# Design review: a minibinder for a C2H2 zinc finger protein

The target is a C2H2-type zinc finger protein from Strongyloidea, and the sequence here may be only one domain of it.

Target sequence: MDEQSTSAENHQCQACGRLFSLEGSLILHVDRMHSGARPYPCTWPDCEKSFPSSELLRKHLRNTHQPAKYICARCGAGFDLSEPYKIHLRQHDGIRPYTCSICLRKFTSRAVCRRHRASHNKNP

Starting 70-residue minibinder: SSERSKEAYYFFQRLYQAYIVEDNEDKAEKYIKENFTEEELKLLKKFKSRYLDEDVQEDMMNFILKVISQ

Here is the predicted structure of the unmutated complex.
Amino acid sequence: MDEQSTSAENHQCQACGRLFSLEGSLILHVDRMHSGARPYPCTWPDCEKSFPSSELLRKHLRNTHQPAKYICARCGAGFDLSEPYKIHLRQHDGIRPYTCSICLRKFTSRAVCRRHRASHNKNP
Amino acid sequence: SSERSKEAYYFFQRLYQAYIVEDNEDKAEKYIKENFTEEELKLLKKFKSRYLDEDVQEDMMNFILKVISQ
């Protein structure tokens, strides 16, 4: 038997990396082996669901909340617009292209860096 | 409800585009004044704490609070 079979769908446990062909199997595994850990909460206001993997959160968002064009494969966050999505991905990759010239702190966004730099002149 | 959740989600995406991406403070302020409620502030805090870079989160929240306090 091939433990790596992906003939239908592939549901990966984020705690141990095991693969399951069925969503229900992954959920039972997490409940049994990882004390029900579900580190991927849905943050929509009327939703209290949480999930053991980002894949399951993405599926939930897509099917329940009609989420954006861009869904992060790493954490399941959804975005309607490409630029917010790109900035979010920089966070995951640790990419901070913009440096404050005063304190050398680095930022994922040009606008945020500019406003941060301006705050150095507002010390009350 | 799911309709309220969708409205809060889309509000956040549009504000992000105006303030963080476009760096257009006037557009962002007008958008907040026309669409933002205290209920949406609570919802945005919950969303931001999970999925936003800390500096982006602080920058956006400070601006929202500034606008709604005037």

The site spans loops, strands and helices. It runs from a loop bearing target W44 and P45, across the strand at target G78 and F79 and the acidic D80 beside it, to a basic region that includes target R96, R105, R114 and R115. Below, target residues are labelled as such, and all others belong to the binder.

Every structure and change in binding here comes from computation, with nothing measured. Each design is made from the baseline, meaning the best design so far.

## Design 1: Y to F at position 51, L to V at 52, D to K at 59

Y51 hydrogen-bonds to the backbone of target P41 and rests on target T43, C75 and A77. Loop residue L52 grazes target Q91, and D59 pairs with target R115. In the modelled complex, these edits are strongly affinity-reducing.

No reliable pose emerges. Lysine facing arginine plausibly causes repulsion, though the lost tyrosine hydroxyl may also matter.

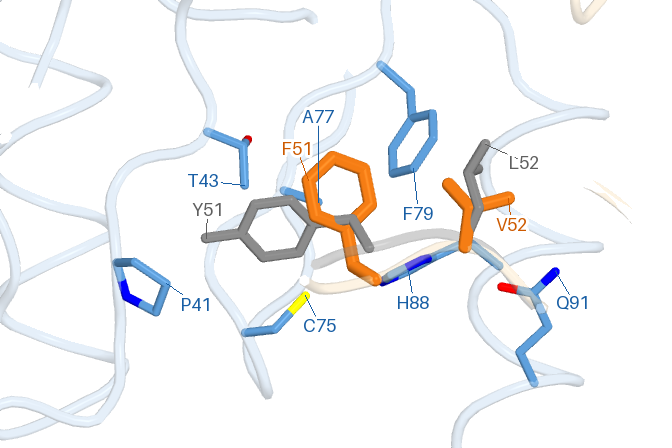
Y to F at position 51 and L to V at 52, with old side chains gray, new ones orange, and target residues including P41, T43 and Q91 blue. Throughout, dashed lines are the polar contacts of just the one model drawn; the description keeps to bonds found in a majority of the models.

## Design 2: I to G at position 20, R to K at 50, D to L at 53

I20 lies against target V112, R50 hydrogen-bonds to the backbone of target P39, and D53 forms a salt bridge with target R96. Versus the baseline, the variant is predicted to bind far worse.

Its placement is uncertain. Glycine removes a hydrophobic side chain and may loosen helix 1, while leucine cannot keep the salt bridge.

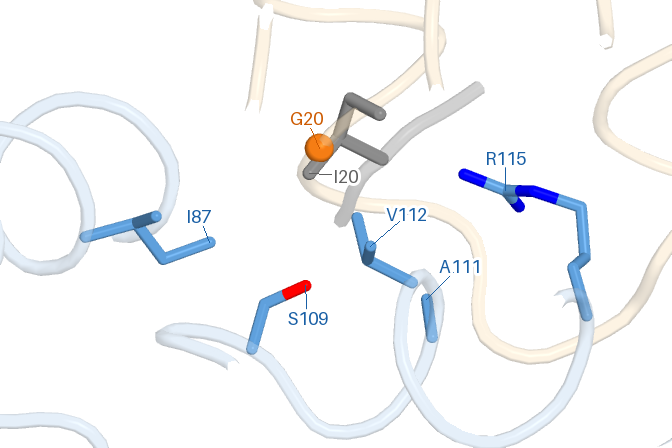
I to G at position 20, near target I87 and V112.

## Design 3: Q to I at position 17

Q17, in helix 1, touches target L81. The variant's computed affinity is lower than the baseline's.

The model settles on no clear pose. Despite the neighbouring leucine, this spot may prefer a flexible polar side chain to a branched hydrophobic one.

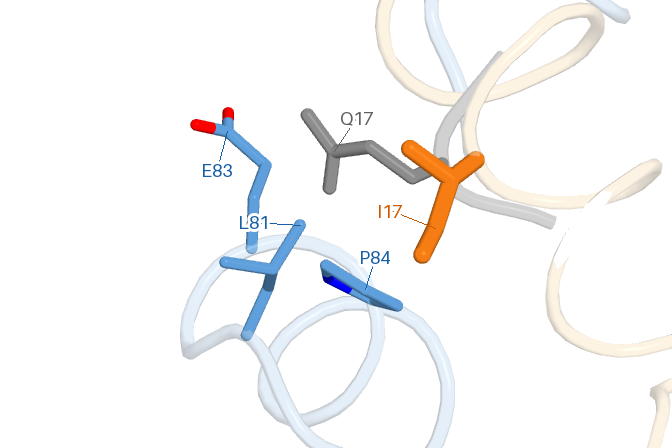
Q to I at position 17, beside target L81, E83 and P84.

## Design 4: R to Y at position 50, D to N at 53, D to W at 55

R50 leans on target P39 and P41. D53 and D55 both pair with target R96, and D55 also reaches target R105 and F107. Set against the baseline, the variant's predicted binding is judged worse.

The new contacts are unresolved, but removing negative charge beside the target's arginines is a likely cost.

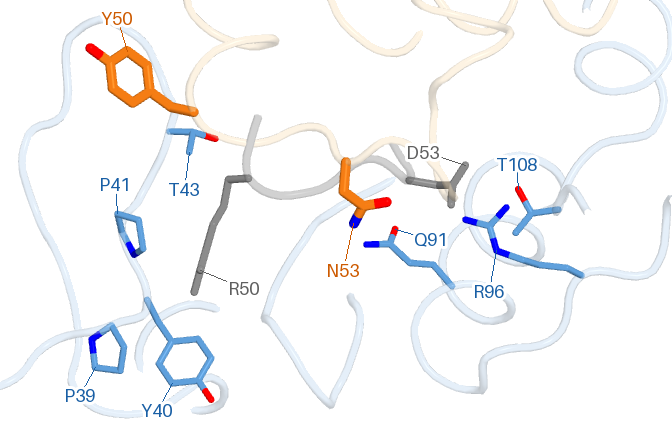
R to Y at position 50 and D to N at 53, laid onto the earlier pose near target P39, P41 and R96.

## Design 5: D to N at position 23

Loop residue D23 sits on target A111 and forms salt bridges with target R114 and R115. In terms of predicted binding, the edit is a step backward from the baseline.

No dependable pose results. Asparagine keeps roughly the same shape without the charge, which suggests that the charge matters here.

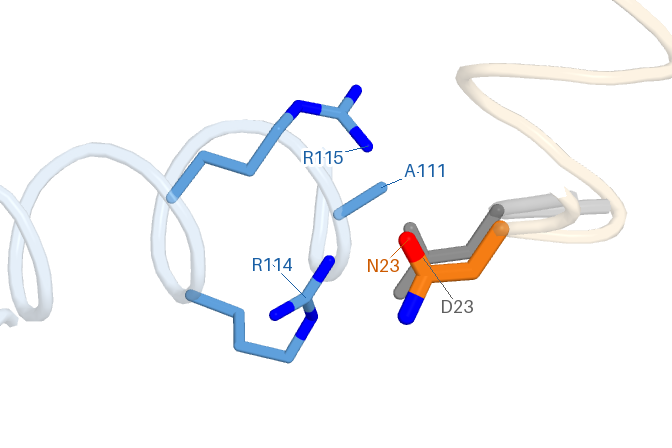
D to N at position 23, overlaid on the earlier pose with target A111, R114 and R115.

## Design 6: D to Q at position 23, F to Y at 47, D to E at 53, V to L at 56

D23 pairs with target R114 and R115, and D53 with target R96. F47 touches target T43, while V56 skims target T108 and V112. For the computed complex, this combination sharply reduces affinity.

The binder cannot be placed with confidence. Neutralising position 23 echoes design 5, and the other, bulkier side chains may add crowding.

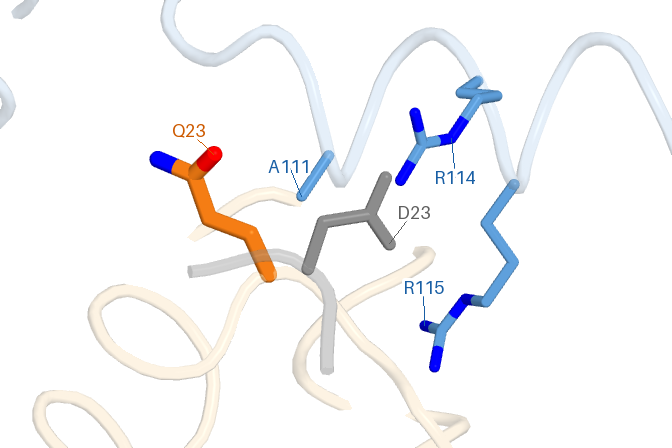
D to Q at position 23, facing target A111, R114 and R115.

## Design 7: Y to M at position 9, Q to Y at 13, R to W at 50

Each original residue hydrogen-bonds to the target's backbone: Y9 at target G78, Q13 at target G78 and D80, and R50 at target P39. The variant is expected to bind worse than the baseline.

Its pose is undetermined. Backbone hydrogen bonds demand precise geometry, which these replacements may not supply.

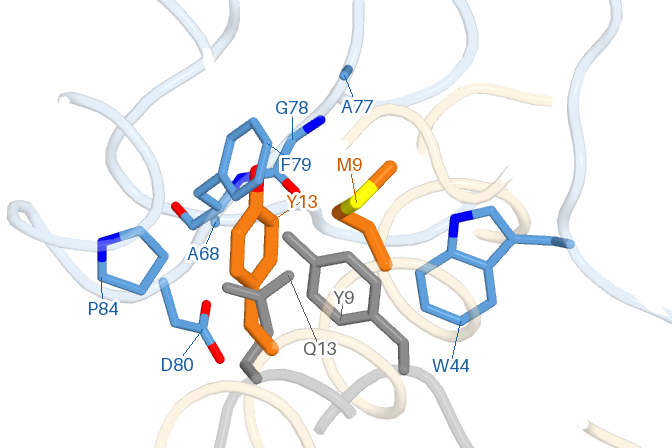
Q to Y at position 13 and Y to M at 9, laid onto the earlier pose by target W44, G78 and D80.

## Design 8: Y to R at position 9

Y9, in helix 1, rests on target W44 and bonds to the backbone of target G78. The variant's predicted affinity is higher than the baseline's, and it becomes the new baseline.

R9 forms a salt bridge with target D80. That pairing appears to outweigh the loss of the tyrosine's contacts, of S5's contact with target P45, and of the bonds from R50 and Y51 to target P39 and P41.

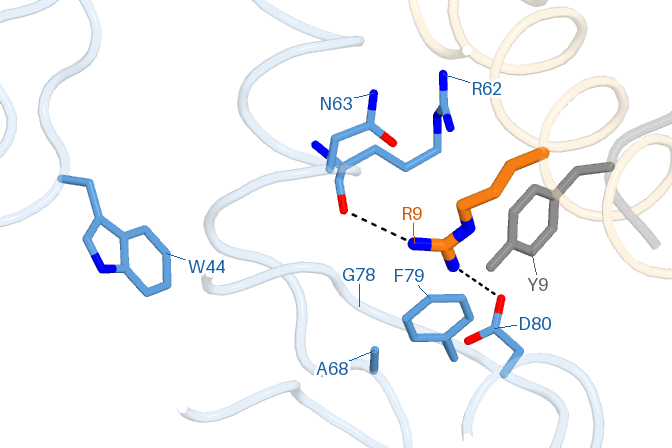
Y to R at position 9, among target W44, G78 and D80.

## Design 9: I to F at position 20

I20 touches target V112, and its backbone hydrogen-bonds to target S109. Assessed against the baseline, the variant's modelled binding is judged worse.

There is no trustworthy pose to inspect. The larger, rigid ring may fit poorly as this baseline sits on the target.

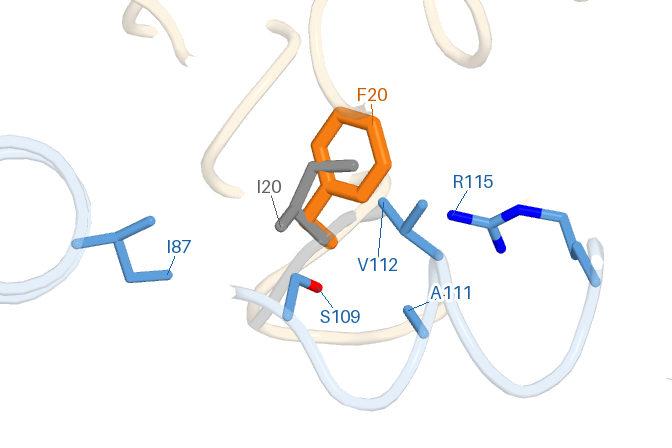
I to F at position 20, near target I87, S109 and V112.

## Design 10: R to Y at position 9, I to F at 20, V to Q at 56

R9 pairs with target D80, I20 meets target S109 and V112, and V56 in helix 4 only brushes target T108 and V112. In predicted binding, this is a large improvement over the baseline, and all three edits carry forward.

The pose shifts. Y9 lies against target W44 and G78 and now hydrogen-bonds to target D80. F20 rests on target V112, while Q56 makes only light contact. Y16 and Y51 both gain contact with target F79, and Y51 bonds to the backbone of target G78.

Tyrosine at 9 and phenylalanine at 20 each lose in the earlier single comparisons, so their value seems to depend on context. The shifted pose may accommodate them better, but no one edit can take the credit.

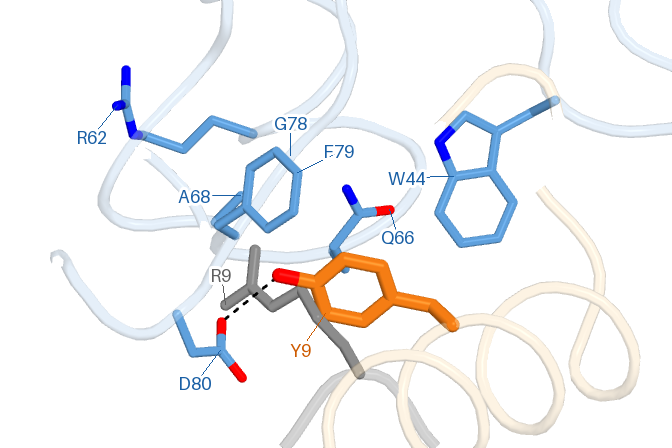
R to Y at position 9, among target W44, G78 and D80.

## Design 11: V to I at position 21, D to E at 23, R to T at 50

V21 touches target E83 and P84, D23 pairs with target R114 and R115, and R50 now has only glancing contacts. In the predicted complex, the edits are strongly affinity-reducing.

I21 keeps the same partners and T50 meets target T43. E23 pairs with target R110 and R114, giving up target R115. Q13 also loses its bond to target G78 and, along with Y16, its contact with target F79. Even conservative edits may thus disturb the seating of helix 1.

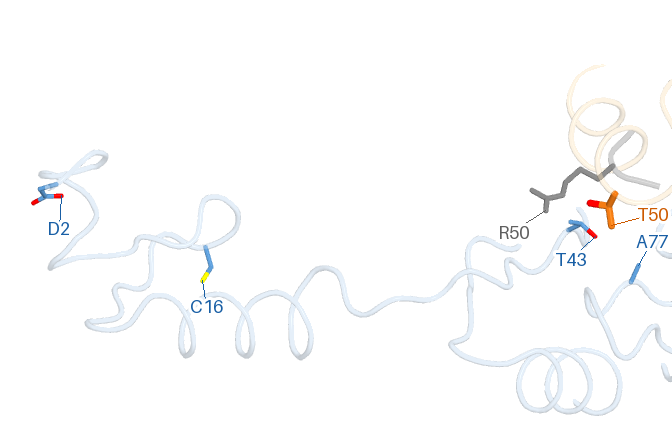
R to T at position 50, near target T43 and A77.

## Design 12: F to L at position 11, Y to F at 19, F to L at 20

In helix 1, F11 has no lasting target contact, Y19 lies along and hydrogen-bonds to target R115, and F20 touches target V112. Versus the baseline, the variant is computed to bind far worse.

The pose moves, with L11 still off the interface and L20 against target I87. F19 keeps only its backbone bond to target R115, and D23 loses its salt bridge there. A looser hold on this arginine may outweigh gains such as D53 pairing with target R96.

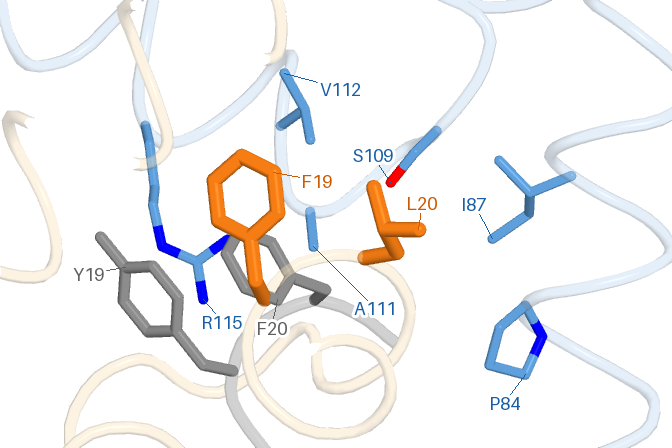
F to L at position 20 and Y to F at 19, with target I87, V112 and R115.

## Design 13: Q to A at position 13

Q13 bonds to the backbone of target G78 and D80 and lies over target F79. The variant's expected affinity is far lower than the baseline's.

A13 scarcely reaches target D80. Y16 also leaves target F79, and Y51 loses its backbone bond to target H88. This single edit suggests that glutamine anchors helix 1 and helps position other contacts.

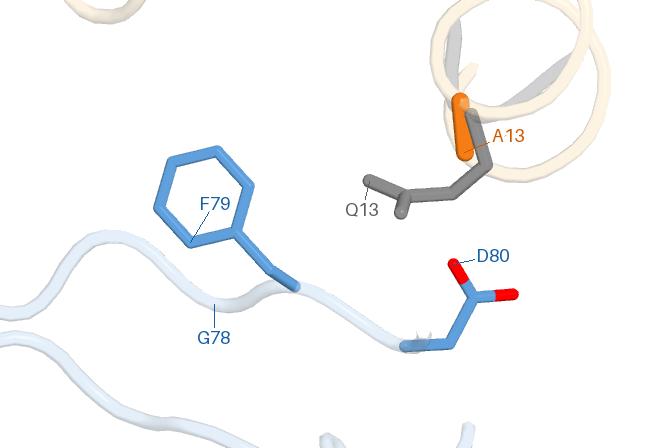
Q to A at position 13, opposite target G78, F79 and D80.

## Design 14: E to Y at position 25, R to Y at 50, L to G at 52

E25, in helix 2, forms a salt bridge with target R114, while R50 and L52 touch the target only lightly. Compared with the baseline, the variant's predicted binding is judged far worse.

No firm pose is found. The lost charge and a more flexible loop are both possible causes.

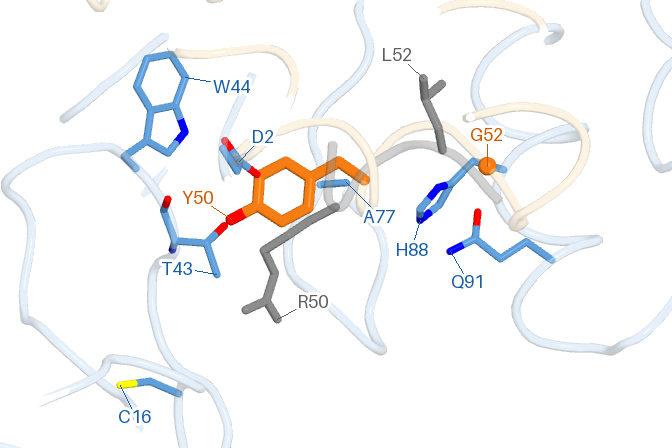
R to Y at position 50 and L to G at 52, placed on the earlier pose near target T43, H88 and Q91.

## Design 15: K to R at position 6, E to V at 25, L to I at 43

K6 grazes target W44, E25 pairs with target R114, and L43 has no persistent partner on the target. In modelled binding, this is a step backward from the baseline.

R6 and V25 make only faint contacts, and I43 no steady one. S5 loses target W44, and Y51 its bond to target H88. The missing salt bridge is a reasonable suspect, although position 25 is never edited alone.

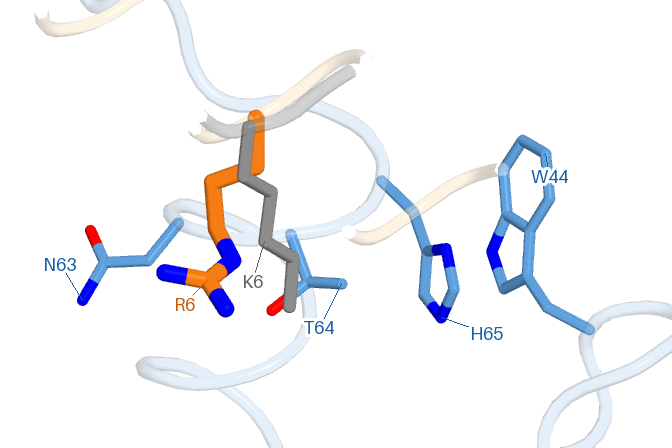
K to R at position 6, near target W44, T64 and H65.

## Design 16: D to V at position 59

D59, in helix 4, touches target V112 and pairs with target R115. For the modelled complex, the edit greatly reduces affinity.

V59 rests against target R115 but cannot offset its charge. E25 picks up a salt bridge there, while Y16 loses target F79 and Y51 its bond to target H88. An acid at 59 appears hard to replace, consistent with design 1.

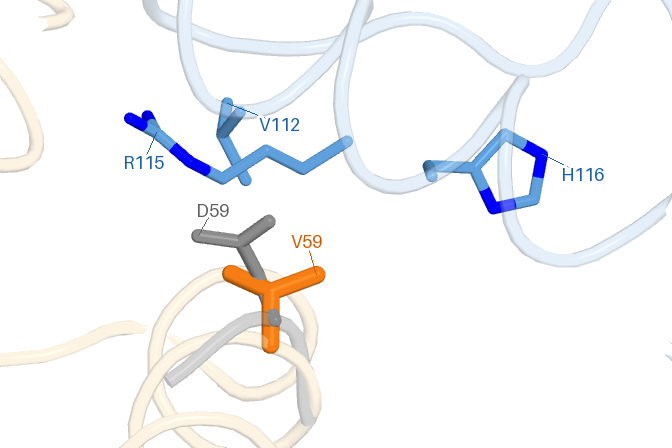
D to V at position 59, beside target V112, R115 and H116.

## Design 17: S to A at position 5, Y to N at 10, Y to M at 16, K to A at 48

S5 touches target W44, Y10 skims target D80, Y16 covers target F79 and P84, and K48 has no stable target contact. The variant is predicted to bind better than the baseline, and its edits are kept.

A5 and M16 retain the old partners, and N10 hydrogen-bonds to target Q66. In helix 3, L43 and K46 now meet target P45, and K46 pairs with target D46. Broader coverage of the target's loops may explain the gain, which belongs to the edits as a group.

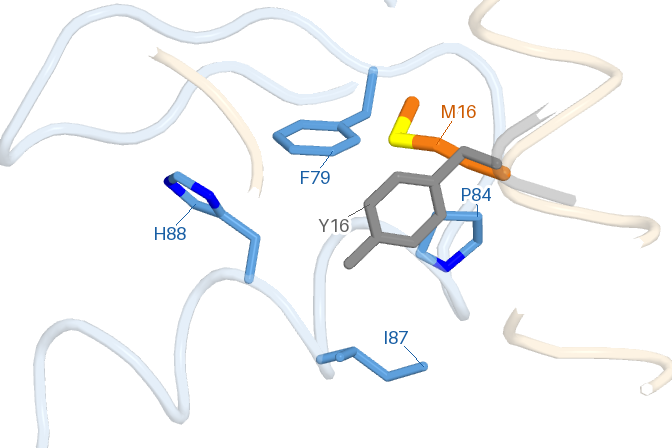
Y to M at position 16, with target F79, P84, I87 and H88.

## The resulting design

Design 17 is the best overall and is predicted to bind far better than the starting design.

Final sequence: SSERAKEAYNFFQRLMQAYFVEDNEDKAEKYIKENFTEEELKLLKKFASRYLDEDQQEDMMNFILKVISQ

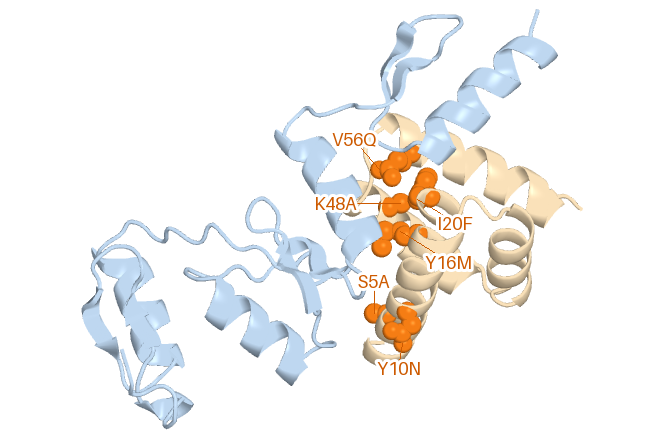
The whole final complex, with the target pale blue, the binder pale orange and side chains that differ from the start as orange spheres.

## What this target wants from a binder

The predictions favor glutamine at 13, bonding to the backbone of target G78 and D80, and aspartates at 23 and 59, flanking target R115. Single edits support each of these, as well as glutamine at 17, which ends up hydrogen-bonded to target E83. Grouped edits suggest, less firmly, keeping acids at 25 for target R114, at 55 for target R96 and R105, and at 53 beside target Q91 and T108.

Around these anchors, the favored design uses tyrosines that both pack and hydrogen-bond: Y9 at target W44 and D80, Y19 at target R115, and Y51 along the target's strand. Hydrophobic M16 and F20 cover target F79 and V112 respectively, while N10 and helix 3 engage the target's loops.

The predictions argue against neutralising or reversing the acids that face the target's arginines, shortening Q13, or putting a branched hydrophobe at 17. Preferences at 9 and 20 appear to depend on the rest of the binder, so edits there are best evaluated in combination.